Interviewer: The target is the bacterial transcriptional regulator MraZ: MNKEKCFIGEYRYSVDDKGRTMFPAHYRCDTGSPYVLTKGMDRCLYLFDDRVWTSIIERFYGDLIPVSSDNRAFVRILFSGAATVELDKIGRISIPQHLREYASLDKEVVFAGALTHLEIWDVHIWDTYRSKAEKVFEQNIGALQAR

The starting minibinder is: GITDEELKAETDAFAKSMGQRLFDLFVRFVRGEITPEEAQAELEELREEHREKHAELMSQAQSLEPALYADEGLALLEVMGGALFDFIQKAINQ

Here is the predicted structure of the unmutated complex.
């Protein structure tokens, strides 16, 4: 069975005034809809297909955090920041405003593959992040040569 | 090397521990037991620990043929790293 276990590459798209952006065709390897957007670790958004998101929810409630009144409130807050999104007729998704604010999305975004999911970044934040990663790589090469 | 079962167990244990520690931090802050500055410092320590452990677990997962459960556990840590830390950060900033 062909699985969507490998999201690779990056794609750049504009975001319109209503927060809509094209969804990369290369990442539509299943039925696709709906998808789930969540807050990422590094001020980006993560995009999951619905089946993966459902598995995360079930694992969280079932196995990892014992259900109590306090824990239920905290878990509910965790998932309230997620949003389901659907492709429209021309292949766009609409990114809710609160998620655009979290990730500082403006007029252009980068979709970056992260193997098990997609990441959505503001283009300027992504370029800064990539530049820092390239610098760390160059320093590591220099350290190896100096040895 | 680490087995798929061991990676799943380590991921689950860390997710549970971090969730409890974040909840404890939040409760102590809203009860006034720590100052906003103390809460911010503790939050940053937990954020760095979370990021470091996630990277370690991701590296171990890449050395195995990926299993669905291991991938889902790592995805859970990633969601925690975004959503829970953002929630507590906003509470401290209020």
């Amino acid at each position: 069975m062909n699985k969507e276990k490998c999201f690779i590459g990056e794609y750049r798209y504009s975001v319109d005034d209503k927060g809509r952006t094209m969804f990369p065709a290369h990442y539509r390897c299943d039925t696709g809809s709906p998808y789930v957007l969540t807050k990422g670790m590094d001020r980006c958004l993560y995009l999951f297909d619905d089946r993966v998101w459902t598995s995360i929810i079930e694992r969280f409630y079932g196995d990892l955090i014992p259900v109590s009144s306090d824990n239920r409130a905290f878990v509910r807050i965790l998932f309230s920041g997620a949003a389901t999104v659907e492709l429209d007729k021309i292949g766009r998704i609409s990114i809710p405003q609160h998620l655009r604010e979290y990730a500082s999305l403006d007029k252009e975004v980068v979709f970056a593959g992260a193997l098990t999911h997609l990441e959505i970044w503001d283009v300027h934040i992504w370029d800064t992040y990539r530049s820092k990663a390239e610098k760390v790589f160059e320093q590591n090469i220099g350290a190896l040569q100096a040895r | 090397g680490i087995t798929d079962e061991e990676l799943k167990a380590e991921t689950d244990a860390f997710a549970k521990s971090m969730g409890q520690r974040l909840f404890d931090l939040f409760v102590r802050f809203v009860r006034g037991e720590i100052t906003p500055e103390e809460a911010q410092a503790e939050l940053e320590e937990l954020r760095e620990e979370h990021r470091e452990k996630h990277a370690e677990l991701m590296s171990q997962a890449q050395s195995l043929e990926p299993a669905l459960y291991a991938d889902e556990g790592l995805a859970l840590l990633e969601v925690m790293g975004g959503a829970l830390f953002d929630f507590i950060q906003k509470a401290i900033n209020q």

Designer: Every structure and outcome here is a model's prediction, not an experimental measurement.

Interviewer: What does Y69R/A70Y/D86S do to the binder?

Designer: This mutant is expected to be a weaker binder. In the starting design, Asp86 forms a salt bridge with target Lys39 and rests against target Tyr102, while binder Tyr69 and Ala70 make little or no contact. Losing the acid may hurt, but the mutant cannot be placed reliably, so the cause is uncertain.

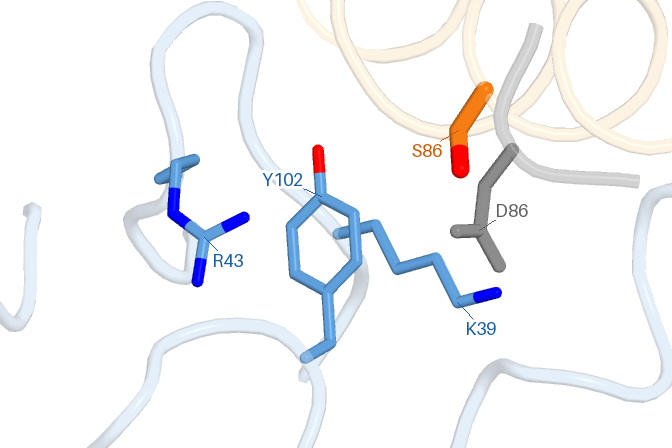
Binder swap D86S beside target Lys39, Arg43 and Tyr102, with the old side chain gray, the new one orange and target residues blue. Each close-up shows one of several predicted models, with close polar atoms joined by dashes; the text follows the consensus of the predictions, so the two can differ.

Interviewer: What about V79I/F85E, in the third helix?

Designer: It is expected to be a stronger binder and becomes the incumbent, the design that subsequent swaps build on. Val79 touches target Phe48 and Trp53, whereas Ile79 keeps only Phe48. Position 85 has no stable contact before or after. The binder's first helix gains contacts with target Pro66, Asp70 and Ala73, so the overall fit may improve, but neither swap can be credited alone.

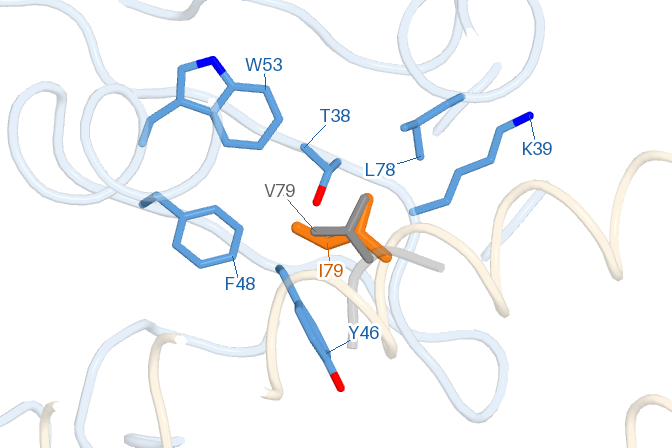
Binder swap V79I among target Tyr46, Phe48 and Trp53.

Interviewer: And A75I/E78K/E85P, along the same helix?

Designer: A far weaker binder is expected, with no dependable bound arrangement. The incumbent's Ala75 touches target Phe48, and its Glu78 lies against target Met41 and hydrogen-bonds to target Tyr46. Lysine reverses that glutamate's charge, while proline at 85 could distort the helix. Either might be responsible.

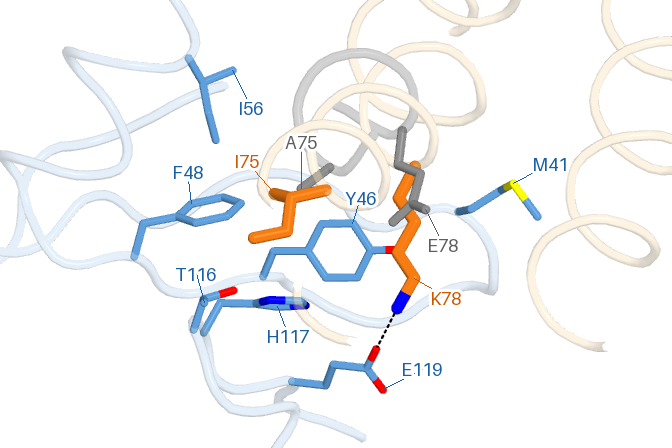
Binder swaps E78K/A75I near target Met41, Tyr46 and Phe48.

Interviewer: How does D71T fare alone?

Designer: We expect a stronger binder, so it is carried forward. Asp71, on the third helix, contacts target Leu115 and Thr116 and hydrogen-bonds to the latter. Thr71 simply rests against Thr116. Those contacts don't explain the gain, though a neutral side chain may be easier to bury beside this target loop than a charged one.

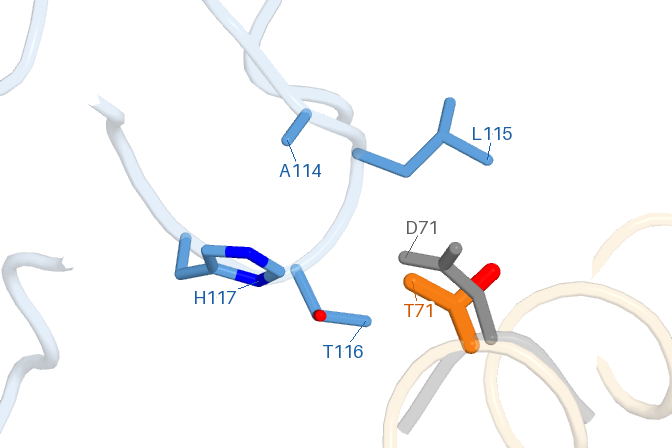
Binder swap D71T beside target Leu115 and Thr116.

Interviewer: What happens with E72Y/A75Y?

Designer: That mutant is expected to be a much weaker binder. Binder Glu72 hydrogen-bonds to target Ser55 and pairs with target Arg59, while binder Ala75 meets target Phe48. Tyrosine cannot replace the salt bridge, and two rings might crowd this face, but there is no trustworthy structure to confirm that.

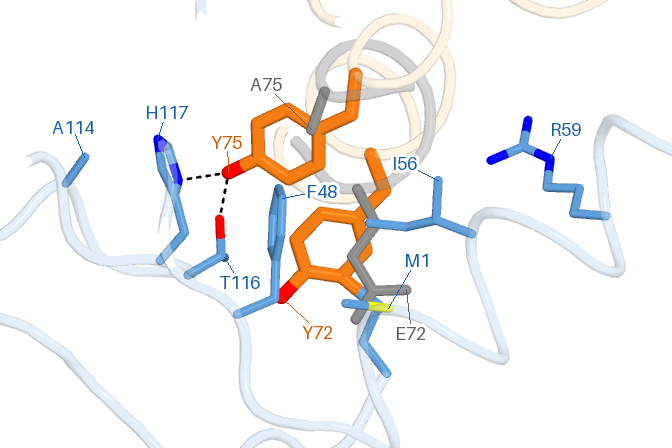
Binder swaps E72Y/A75Y near target Phe48, Arg59 and Thr116.

Interviewer: And D86T by itself?

Designer: The expectation is a far weaker binder. The incumbent's Asp86 forms salt bridges with target Lys39 and Arg43 and leans on target Tyr102. Threonine manages only a hydrogen bond to Lys39. As the sole swap, it suggests that this basic patch needs a negative partner.

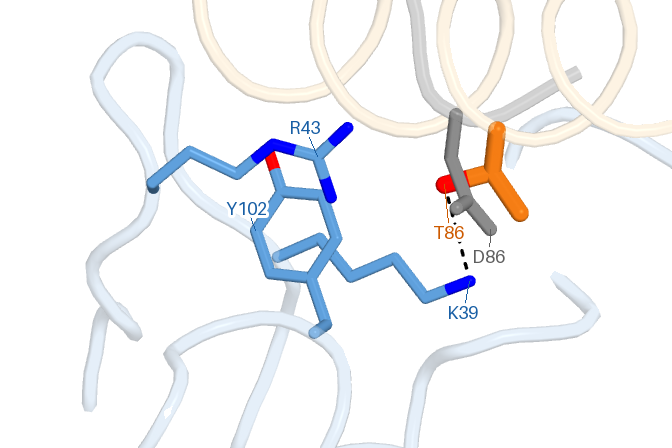
Binder swap D86T facing target Lys39, Arg43 and Tyr102.

Interviewer: What comes of Y69S/L76I?

Designer: It is expected to be a much weaker binder. Binder Tyr69 lies against target Arg59 and makes a backbone hydrogen bond to it, whereas serine only grazes it. At binder position 76, isoleucine keeps target Arg59 and Phe60 but trades target Ile56 for target Leu64. The missing ring or the altered branching could be the cost.

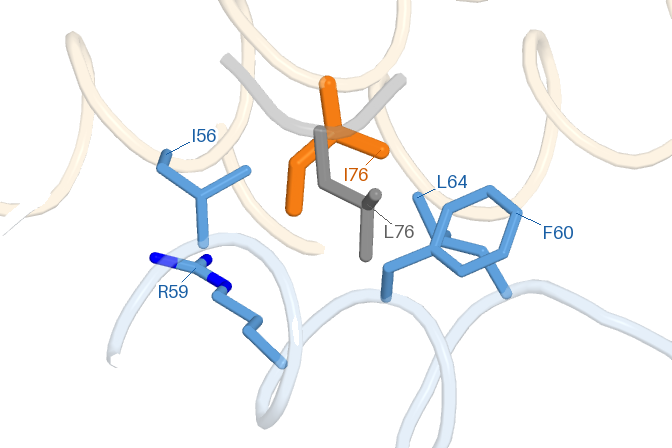
Binder swap L76I among target Ile56, Arg59, Phe60 and Leu64.

Interviewer: How about E78F/A83L?

Designer: A far weaker binder is expected here. Phenylalanine cannot make Glu78's hydrogen bond to target Tyr46, and leucine adds bulk where Ala83 already meets target Ile77 and Leu78. Both explanations are tentative, because the mutant's position on the target is unresolved.

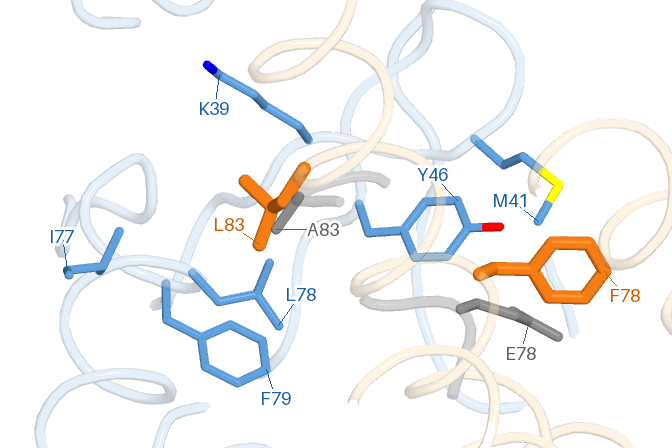
Binder swaps E78F/A83L near target Met41, Tyr46, Ile77 and Leu78.

Interviewer: What does F26R/V27N/G82V give?

Designer: We expect a much weaker binder. On the first helix, Phe26 sits against target Ala73, Phe74 and Ile77, and Val27 against target Asp70. Their polar replacements hardly engage that surface. Val82 gives up glycine's backbone hydrogen bond to target Tyr102 but touches it and target Lys39, Gly40 and Met41. Lost hydrophobic packing is a plausible cause, although valine may contribute.

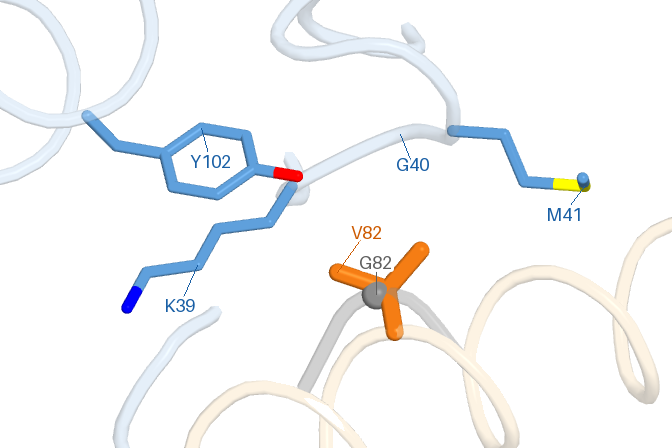
Binder swap G82V beside target Lys39, Gly40, Met41 and Tyr102.

Interviewer: And A15Q, in the first helix?

Designer: This one is expected to be a weaker binder. Ala15 has no lasting contact in the incumbent. Glutamine hydrogen-bonds to target Arg59, but binder Glu72 loses its salt bridge to that arginine. The new bond may therefore compete with an existing interaction.

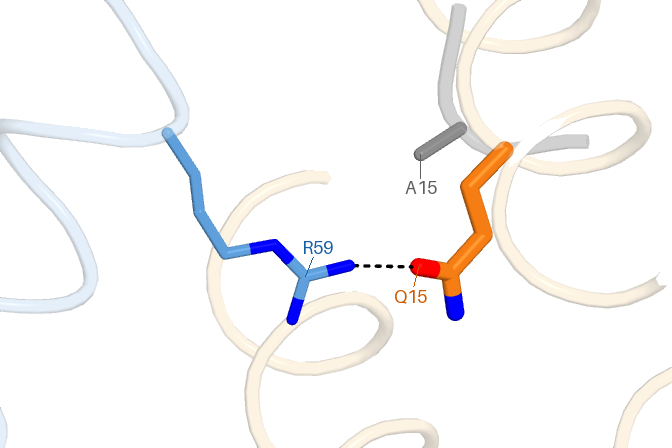
Binder swap A15Q near target Arg59.

Interviewer: What is the outcome for Y69D/E72T?

Designer: A weaker binder is expected. Asp69 makes a salt bridge with target Arg59, replacing tyrosine's packing and backbone hydrogen bond. Thr72 only brushes the target, giving up glutamate's bonds to target Ser55 and Arg59. Moving the negative charge along the helix apparently fails to repay those losses.

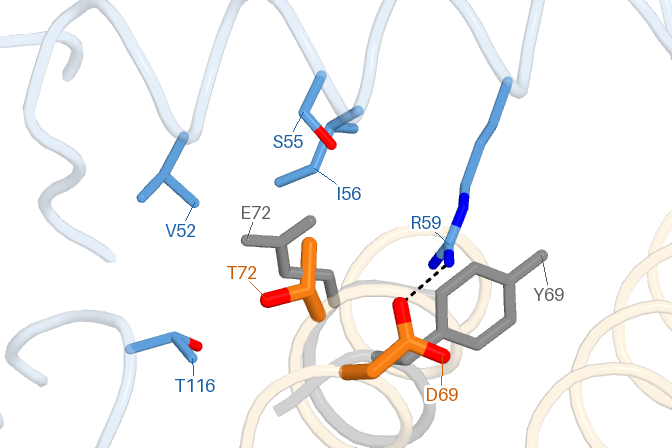
Binder swaps E72T/Y69D near target Val52, Ser55, Arg59 and Thr116.

Interviewer: How does F23Y/L68M/G82A do?

Designer: It is expected to be a stronger binder and takes over as the incumbent. Tyr23 keeps target Phe74 but drops target Asp70 and Asn71, and Met68 keeps target Leu115 and Thr116 but drops target Glu4. Ala82 exchanges the backbone hydrogen bond to target Tyr102 for packing against target Lys39 and Gly40. Alanine also favors helices more than glycine does, which may help, but the swaps' effects cannot be separated.

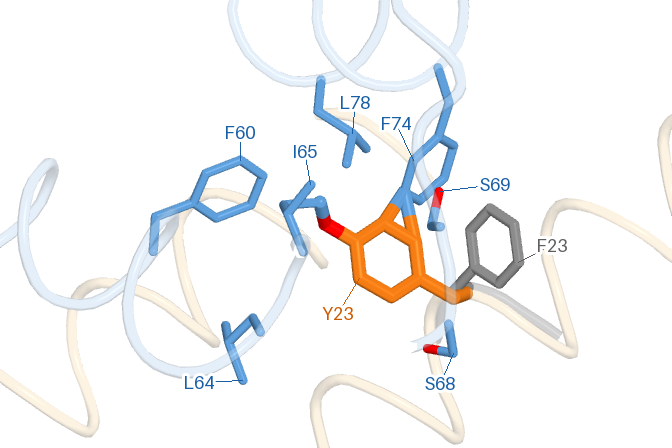
Binder swap F23Y near target Phe60, Leu64 and Phe74.

Interviewer: What about L64F/A67S/D86Y?

Designer: The mutant is expected to be a far weaker binder. The binder's own Leu64 touches target Cys6 and Leu115, and phenylalanine holds neither. Position 67 skims Leu115 either way. Tyr86 rests against target Lys39 but loses the salt bridges to it and target Arg43, which fits the result for D86T.

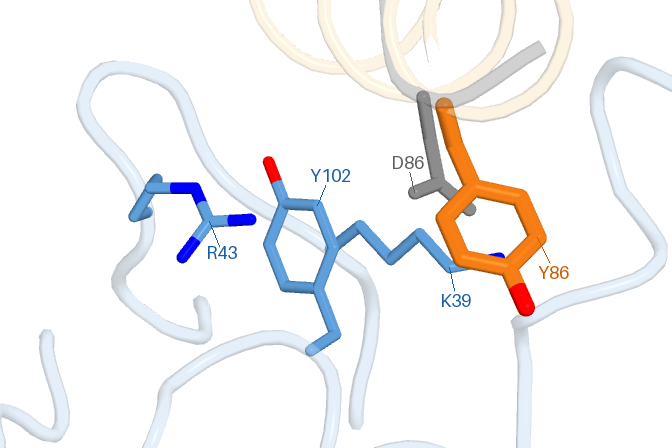
Binder swap D86Y facing target Lys39, Arg43 and Tyr102.

Interviewer: And R47M, in the second helix?

Designer: Predicted binding is about the same, so the incumbent stays. Both side chains lie against target Met41, suggesting that this contact uses arginine's hydrocarbon stem more than its charge.

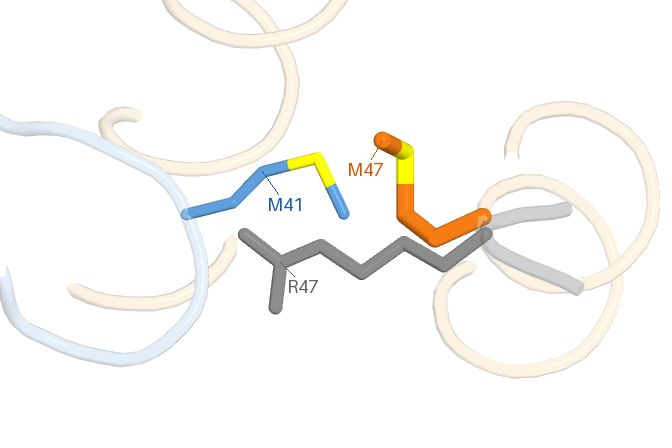
Binder swap R47M beside target Met41.

Interviewer: What does A75L do alone?

Designer: It is expected to be a comparable binder, and Ala75 is retained. Leucine keeps alanine's contact with target Phe48 and adds target Tyr46, Ile56 and His117, but binder Tyr69 loses its hold on target Arg59. There seems to be room for a larger side chain, with gains and losses perhaps cancelling.

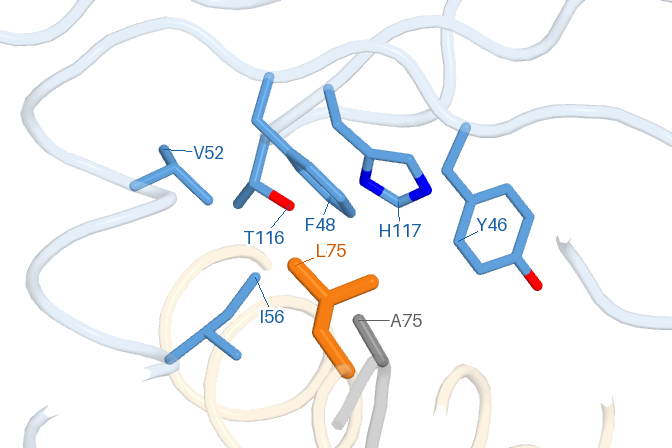
Binder swap A75L among target Tyr46, Phe48, Ile56 and His117.

Interviewer: And L64H/A75E/F87Y?

Designer: We expect a much weaker binder. His64 loses leucine's contacts with target Cys6 and Leu115. Glu75 hydrogen-bonds to target Thr116 and His117 instead of touching target Phe48, while Tyr87 meets target Ile77 as phenylalanine does. Lost packing and a charge in partly hydrophobic surroundings may outweigh the new bonds.

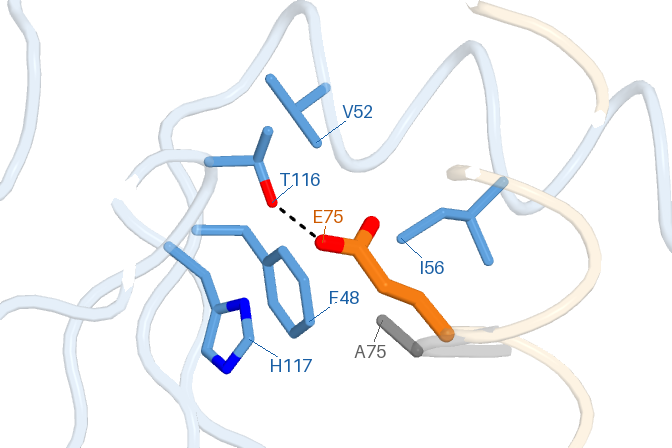
Binder swap A75E near target Phe48, Thr116 and His117.

Interviewer: Which design comes out best overall?

Designer: The one carrying F23Y/L68M/D71T/V79I/G82A/F85E. It is expected to be a far stronger binder than the start, and its interface is predicted with confidence.

Its sequence is: GITDEELKAETDAFAKSMGQRLYDLFVRFVRGEITPEEAQAELEELREEHREKHAELMSQAQSLEPAMYATEGLALLEIMGAALEDFIQKAINQ

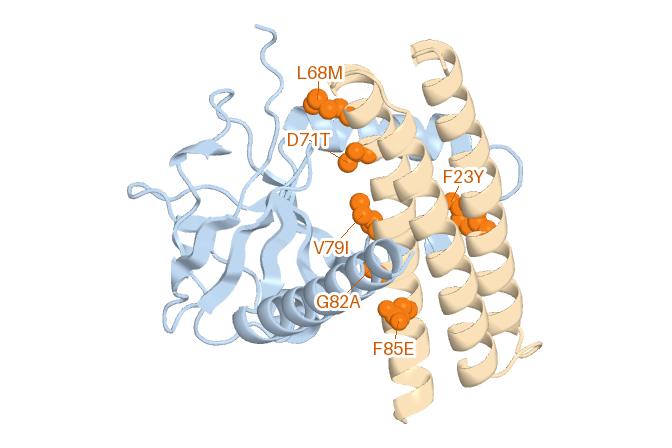
The final complex, with MraZ pale blue, the binder pale orange and side chains that differ from the start as orange spheres.

Interviewer: So what does MraZ want from a binder?

Designer: The predictions favor an interface carried by the third helix, with a hydrophobic center. Binder Leu76, Ile79 and Met80 together cover target Phe48, Ile56 and Phe60. To either side, binder Leu64 and Met68 meet target Leu115, and aromatic rings at binder positions 23 and 26 meet target Phe74.

Acids surround that center. The clearest case is binder Asp86, facing target Lys39 and Arg43. Binder Glu72 and Glu78, bonded to target Ser55 and Tyr46 respectively, also look worth keeping, as do binder Tyr69 and the alanines at 82 and 83, though that evidence comes from combined swaps. At binder position 71, neutral threonine is favored over aspartate, and 75 accepts alanine or leucine.

The predictions argue against removing the acid at 86, making the hydrophobic contacts polar, or adding a hydrogen bond at the expense of an existing salt bridge.